Engineer: The starting design is an antibody Fv against a DUF2922 domain-containing protein from Bombilactobacillus. How does it sit?

Target: MRVLQLGFKTQSGKKRSLSLKYIDQNLDAATVLQQMQAIAAAKLFVKNNEEIYFEPVSAKYVETKEVPLF

Starting design: VH: EVQLVESGGGLVQPGGSLRLSCAASGYTISSYFLHWVRQAPGKGLEWIGGILPGLSFSIFSPKFKGRFTISADTSKNTAYLQMNSLRAEDTAVYYCARLDGYSAYDYWGQGTLVTVSS VL: DIQMTQSPSSLSASVGDRVTITCRASSSIRREHFHWYQQKPGKAPKLLIYSASNLESGVPSRFSGSRSGTDFTLTISSLQPEDFATYYCQQLYSGVTFGQGTKVEIK

Predicted structure:
Amino acid sequence: MRVLQLGFKTQSGKKRSLSLKYIDQNLDAATVLQQMQAIAAAKLFVKNNEEIYFEPVSAKYVETKEVPLF
Amino acid sequence: EVQLVESGGGLVQPGGSLRLSCAASGYTISSYFLHWVRQAPGKGLEWIGGILPGLSFSIFSPKFKGRFTISADTSKNTAYLQMNSLRAEDTAVYYCARLDGYSAYDYWGQGTLVTVSS
Amino acid sequence: DIQMTQSPSSLSASVGDRVTITCRASSSIRREHFHWYQQKPGKAPKLLIYSASNLESGVPSRFSGSRSGTDFTLTISSLQPEDFATYYCQQLYSGVTFGQGTKVEIK
């Protein structure tokens, strides 16, 4: 199962990520950036008196593989 | 010109379900949050939740989480509000609204009336 | 959640009057997370003022907004007959909540 991990800089300059599960398509970079810009513009995501999804900085798909030894 | 048109409202019995549609024209819904807001007769405005259709990313007021879901079909430029386990207090006009770049609702639909009554 | 308390709940005024509506937030919020809407009977709400003080396109200049601390103010400098409506404030700093509304009636 792939997770789309969206990296943001917070309003105070810290790193924060938003992880989305159950994305059923491989989205291209331009599309993901456009969507991250919409998240930042929404200004709905405030924690500890700052916007936490303030500036898009990275995006990646993350997969976890388990290899049993026994 | 940007337009939003809600549909699917009507009379439903308590415990029932209903799906509302918000058909958008004049812009592509995938790039903007679209929110649902309701207004009980003679009452104020109440936020339900929203969706960013391009990522299928939805958010909800805690009051409605678990009973209502929000989805979108970008190929039809349409968002949906699925309402389950309806109660009399869910009787309201339901609006969809687009969130602009300043986090304000710059376009609203005309609303669709949902009446929950035995 | 942040509660938004509007005052007054309703008012009656004459054409030409200065009208002031106040919305108090239960805790501190930033200007960019605060908006005003106008709703006429039987119609959807319409954005009036965004980010506390910026007029939406097509809104007459008699409308203005300001903030002092946790108090947000909507002012109509010279009330017109078409300003008969209910006015709602909105915050989206912590969830999304609206004030209970202020109904403005023309004498």

Analyst: Every structure and binding effect here is a computed prediction, with nothing measured. H: and L: mark the binder's heavy and light chains, each numbered sequentially, and unprefixed residues are the target's.

The heavy chain covers a target helix. H:S30, H:S31 and H:G54 hydrogen-bond to Q34 or Q35, while H:F33, H:L52, H:L55 and H:F57 cover a greasy patch spanning helical A38, I39 and A42, strand residues L18 and L20, and F45. H:L99 and the light chain meet the loop after the helix, around K43 and L44. Each round is compared with the best design so far, the reference.

Engineer: What comes of H:S30T+H:F33L+L:E32Y?

Analyst: It scores far below the reference, with no reliable pose. H:F33 in CDR-H1 normally lies against I39, A42 and F45, and leucine may fill that space poorly, but the other two replacements could also be responsible.

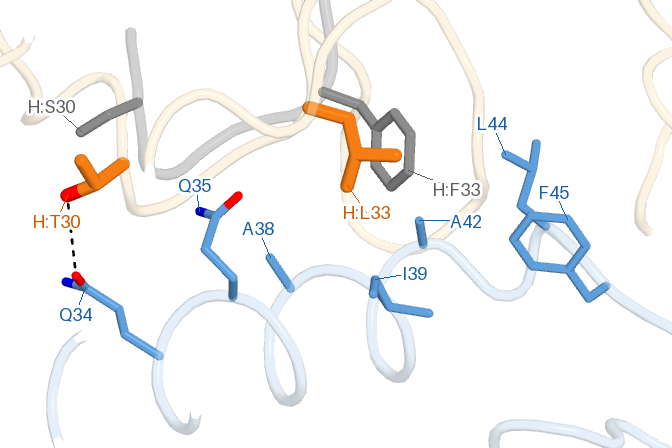
H:F33L and H:S30T near Q35, I39, A42 and F45, with old side chains gray, new ones orange and target residues blue. Each close-up shows one of several predicted models, with close polar atoms joined by dashes; the text goes by what most predictions agree on, which may be fewer bonds.

Engineer: And H:S30G+H:F57L?

Analyst: That pair scores below the reference. Glycine keeps the hydrogen bond to Q35, which needs only backbone. In CDR-H2, H:L57 retains I39 but loses L18, L20 and F45. Thinner packing may contribute here, though neither replacement is tested alone.

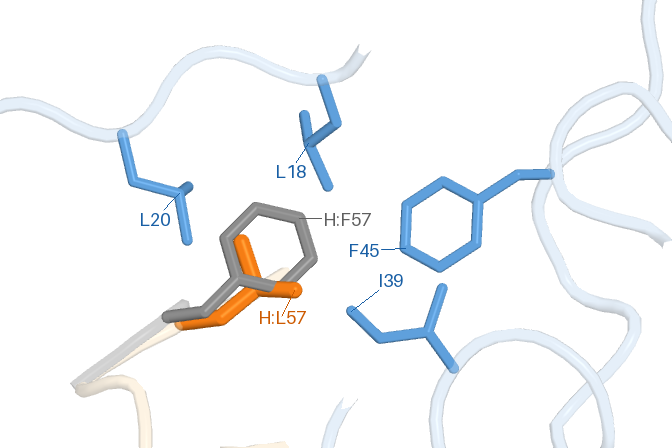
H:F57L beside L18, L20, I39 and F45.

Engineer: How about H:F57D+L:R30K?

Analyst: The variant scores far below, and its placement is uncertain. Aspartate would bring a charge into the hydrophobic patch, which is usually costly. Lysine might also miss the hydrogen bonds L:R30 makes to Q11 and the N49 backbone.

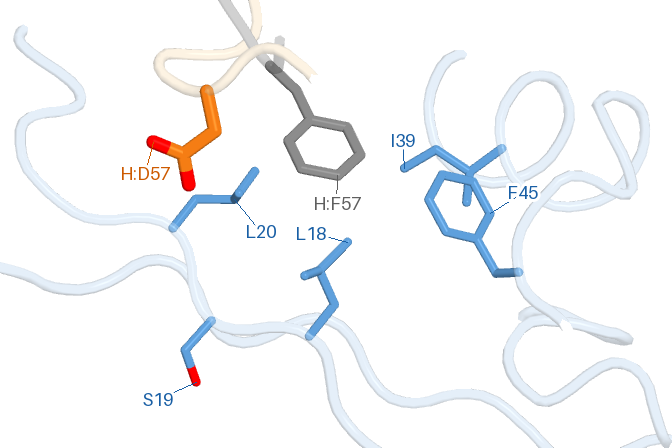
H:F57D overlaid on the earlier pose, near L18, L20, I39 and F45.

Engineer: What does H:L52F+H:G54Y+H:L99D+H:S103R do?

Analyst: It scores far below the reference, without a dependable pose. In CDR-H3, aspartate would face nonpolar A42 and L44, and arginine replaces a small serine bonded to the A41 and A42 backbone. The two new rings could also crowd the helix near Q35.

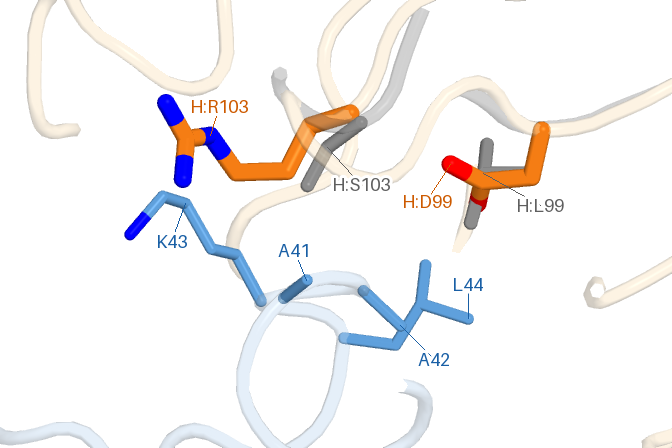
H:S103R and H:L99D overlaid on the earlier pose, near A41, A42, K43 and L44.

Engineer: Next is H:S31G+H:L52I+H:F57Y+L:R30L.

Analyst: This scores far below, and no convincing complex emerges. The side chains that hydrogen-bond to Q34 and Q11 are gone, isoleucine changes the shape against the helix, and tyrosine adds a hydroxyl by the greasy patch. Their effects cannot be separated.

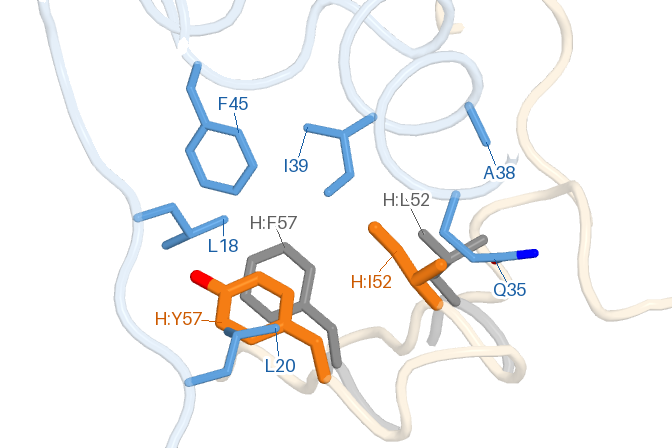
H:F57Y and H:L52I near L18, L20, Q35, A38, I39 and F45.

Engineer: Where does H:S31P+H:F33L+H:G54Y+L:Y93Q land?

Analyst: It scores far below the reference, with the docking unresolved. Proline could distort CDR-H1 beside Q34, and the rings against I39 and V46 both disappear. H:F33L and H:G54Y each recur in a poor variant, which raises suspicion without isolating either.

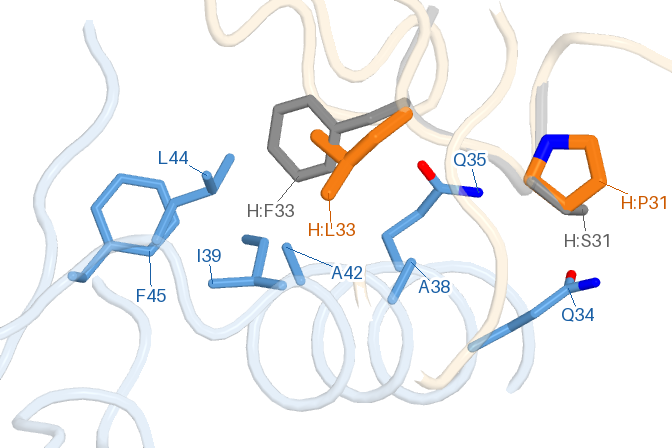
H:S31P and H:F33L overlaid on the earlier pose, near Q34, I39, A42 and F45.

Engineer: What about H:L55P+H:L99Y+L:H33N+L:L92N?

Analyst: The set scores far below and yields no trustworthy pose. It removes three leucines, which rest on L20, A42 or L44, and the histidine bonded to the K43 backbone. Both sides of the interface are probably disturbed.

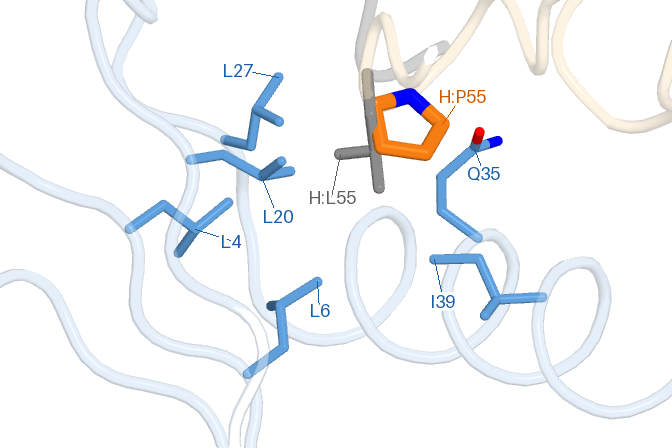
H:L55P overlaid on the earlier pose, near L20, Q35 and I39.

Engineer: And H:S30G+H:L99M+L:G95T?

Analyst: This scores above the reference and replaces it. H:G30 keeps the Q35 bond, flexible H:M99 stays on A42 but leaves L44, and L:T95 in CDR-L3 newly grazes L44. An unfavorable approach between L:E32 and E51, both negative, disappears, but it also does in the second round. With H:H35 losing L44 and H:S103 losing a bond to A42, the contacts do not clearly explain the gain.

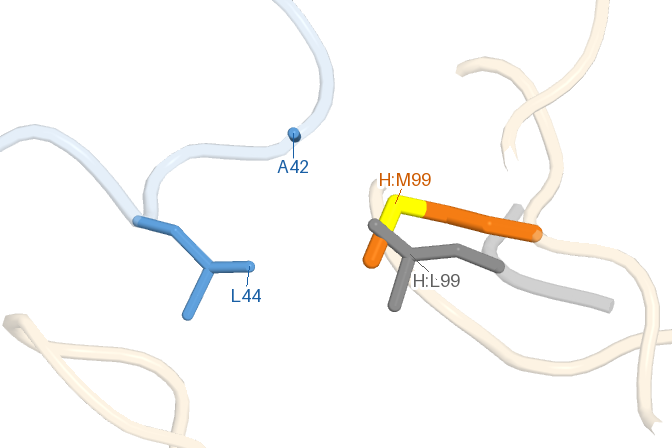
H:L99M beside A42 and L44.

Engineer: How does H:G101A+L:L92F fare?

Analyst: It scores far below the new reference, with no settled pose. H:G101 only brushes A41, and L:L92 rests on L44. Both replacements add bulk, but the contacts leave the cause open.

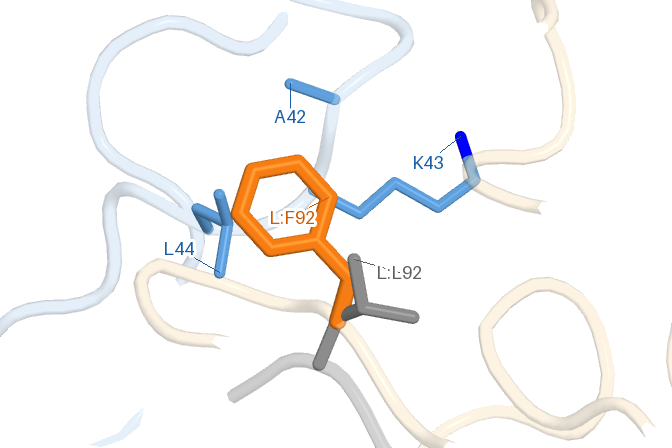
L:L92F overlaid on the earlier pose, near A42, K43 and L44.

Engineer: Now H:S31N+H:F57S+H:S103I+L:Y93E?

Analyst: Those four score far below, leaving the pose in doubt. Serine at H:57 and glutamate at L:93 put polar groups where rings cover the hydrophobic patch and V46. Glutamate could also repel E51, though no single cause is established.

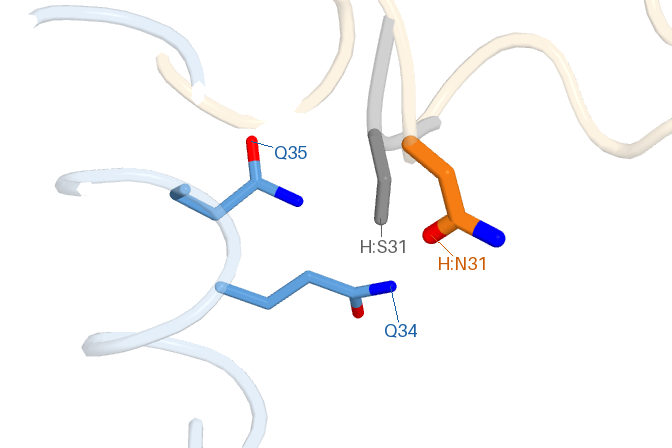
H:S31N overlaid on the earlier pose, near Q34 and Q35.

Engineer: What happens with L:Y93F+L:S94G?

Analyst: The pair scores above the reference and is carried forward. L:F93 lies against both V46 and N49, where the tyrosine now reaches only V46. L:G94 gives up serine's hydrogen bonds to the L44 and V46 backbone. Glycine's freedom may let the ring settle better, but the two share the credit.

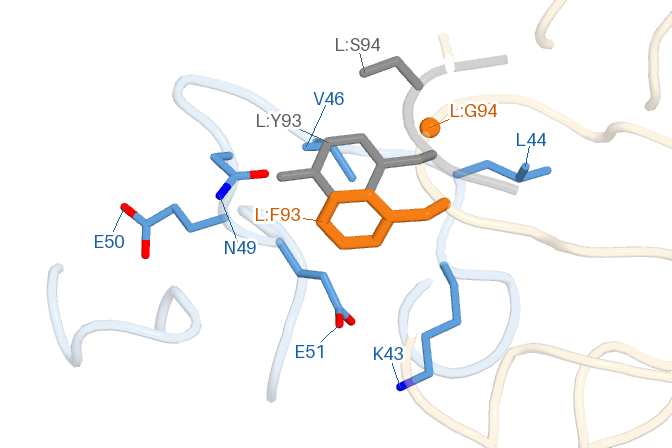
L:Y93F and L:S94G near L44, V46, N49 and E51.

Engineer: And H:S31N+H:F33W+H:L55Y+H:M99F?

Analyst: That scores far below, with no credible placement. Three larger aromatics arrive where H:F33, H:L55 and H:M99 already meet the helix and L20, so crowding is plausible. Asparagine may also alter the bond to Q34.

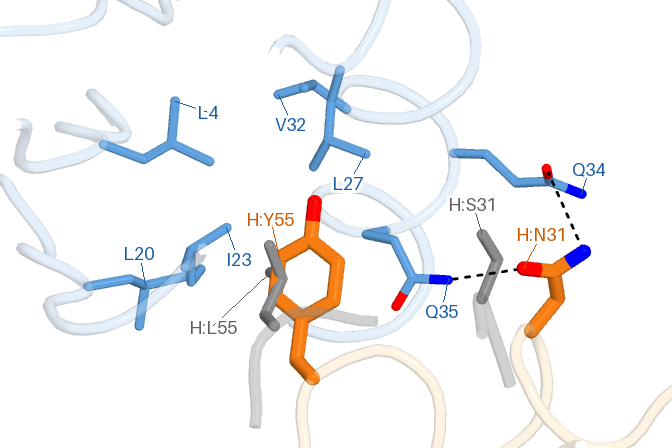
H:L55Y and H:S31N near L20, I23, Q34 and Q35.

Engineer: What of H:G30A+H:F33Y+H:I59L+L:V96T?

Analyst: It scores far below the reference, although the contacts hardly change. H:Y33 still covers A38, I39, A42 and F45, H:L59 keeps L44 and F45, and H:A30 bonds to Q35. Burying tyrosine's hydroxyl could be costly, but the contacts alone do not account for the drop.

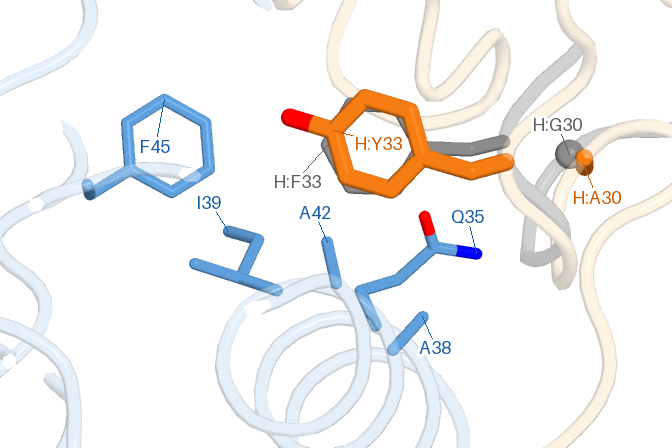
H:F33Y and H:G30A near Q35, A38, I39, A42 and F45.

Engineer: How does H:S31L+H:F57L+H:D100N+H:Y102K compare?

Analyst: It scores above and becomes the reference. H:L31 leans on Q34 without serine's hydrogen bond. H:L57 loses L18 and L20 but, unlike in the second round, keeps F45 as well as I39. Framework H:W47 gains L44, and L:F93 gains E51. H:N100 and H:K102 make no lasting contact, though their added positive charge might suit a target carrying E50 and E51. No one replacement can be credited.

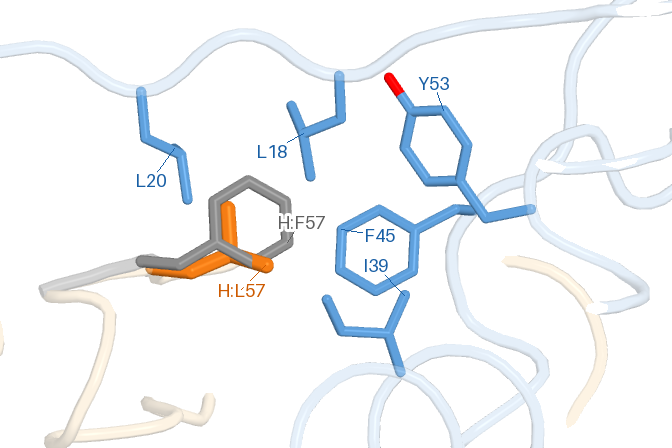
H:F57L beside L18, L20, I39 and F45.

Engineer: And H:G101L+H:S103G+L:E32S?

Analyst: This scores level with the reference, which stays. H:L101 adds packing on Q37 and A38, H:G103 skims A41 as serine does, and L:32 remains off the target. The extra contact brings no net predicted benefit.

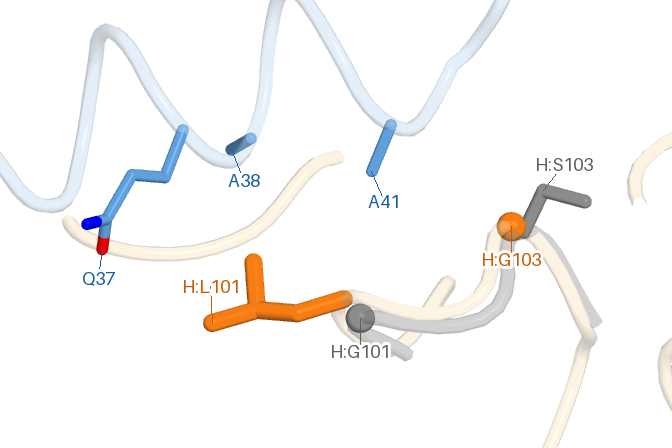
H:G101L and H:S103G near Q37, A38 and A41.

Engineer: What about H:G30F+H:L31I+L:L92F?

Analyst: The trio scores below the reference despite added contacts. H:F30 covers T31 and Q35 while keeping the backbone bond, H:I31 stays on Q34, and L:F92 presses on K43, which leucine only grazes. The contacts give no clear reason, though L:L92F now appears in two losing variants.

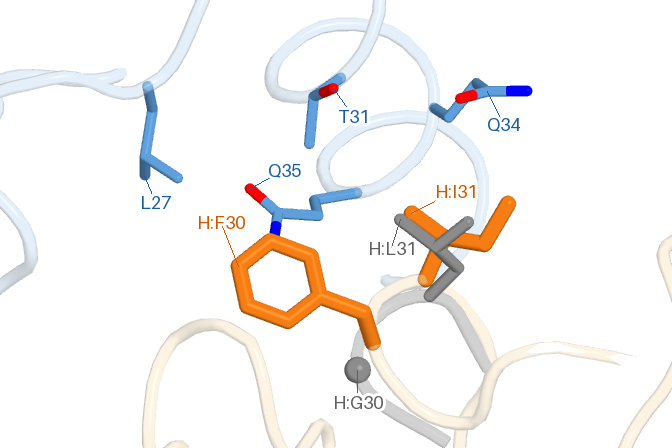
H:L31I and H:G30F near T31, Q34 and Q35.

Engineer: And L:L92W+L:F93I+L:T95L?

Analyst: It scores far below. L:W92 reaches L44, but L:I93 loses the ring's contacts with V46, N49 and E51, and both L:95 and H:W47 lose L44. CDR-L3 apparently gives up much of its hold on the target loop.

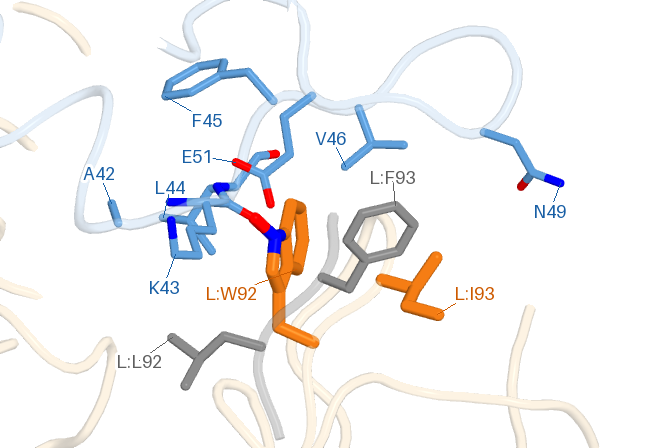
L:F93I and L:L92W near L44, V46, N49 and E51.

Engineer: Which design is best overall?

Analyst: The one from round fourteen, carrying H:S30G+H:S31L+H:F57L+H:L99M+H:D100N+H:Y102K+L:Y93F+L:S94G+L:G95T. It scores far above the start, and its interface is predicted with confidence.

Final design: VH: EVQLVESGGGLVQPGGSLRLSCAASGYTIGLYFLHWVRQAPGKGLEWIGGILPGLSLSIFSPKFKGRFTISADTSKNTAYLQMNSLRAEDTAVYYCARMNGKSAYDYWGQGTLVTVSS VL: DIQMTQSPSSLSASVGDRVTITCRASSSIRREHFHWYQQKPGKAPKLLIYSASNLESGVPSRFSGSRSGTDFTLTISSLQPEDFATYYCQQLFGTVTFGQGTKVEIK

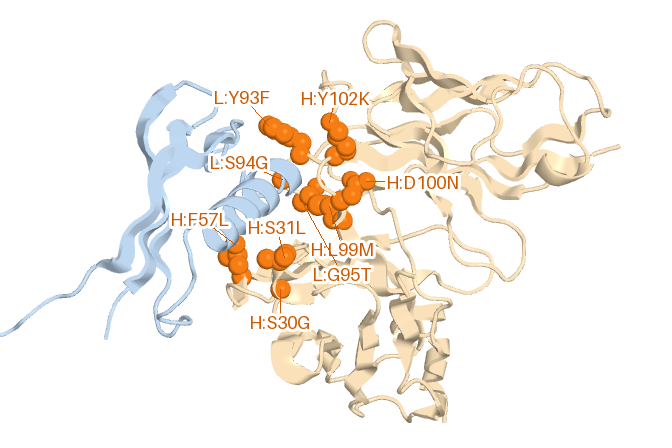
The final complex, with the target pale blue, the binder pale orange and changed side chains as orange spheres.

Engineer: So what does this target want from a binder?

Analyst: The predictions favor nonpolar cover over A38, I39, A42, L44 and F45. That means phenylalanine at H:33, leucines at H:52 and H:55, isoleucine at H:59, methionine or leucine at H:99, and leucine or phenylalanine at H:57, depending on its companions. At Q35 a backbone bond from H:G30 suffices, and Q34 accepts leucine at H:31.

For the target loop, they favor an aromatic at L:93 against V46, N49 and E51, best as phenylalanine beside L:G94, whose backbone bonds to K43 in the final design. L:H33 adds packing on K43 and a hydrogen bond to E51.

They disfavor polar or charged residues at H:57, aspartate or aromatics at H:99, replacing H:F33, and rings at L:92. These warnings come from combined replacements, so each is tentative, and more contact alone does not ensure better predicted binding.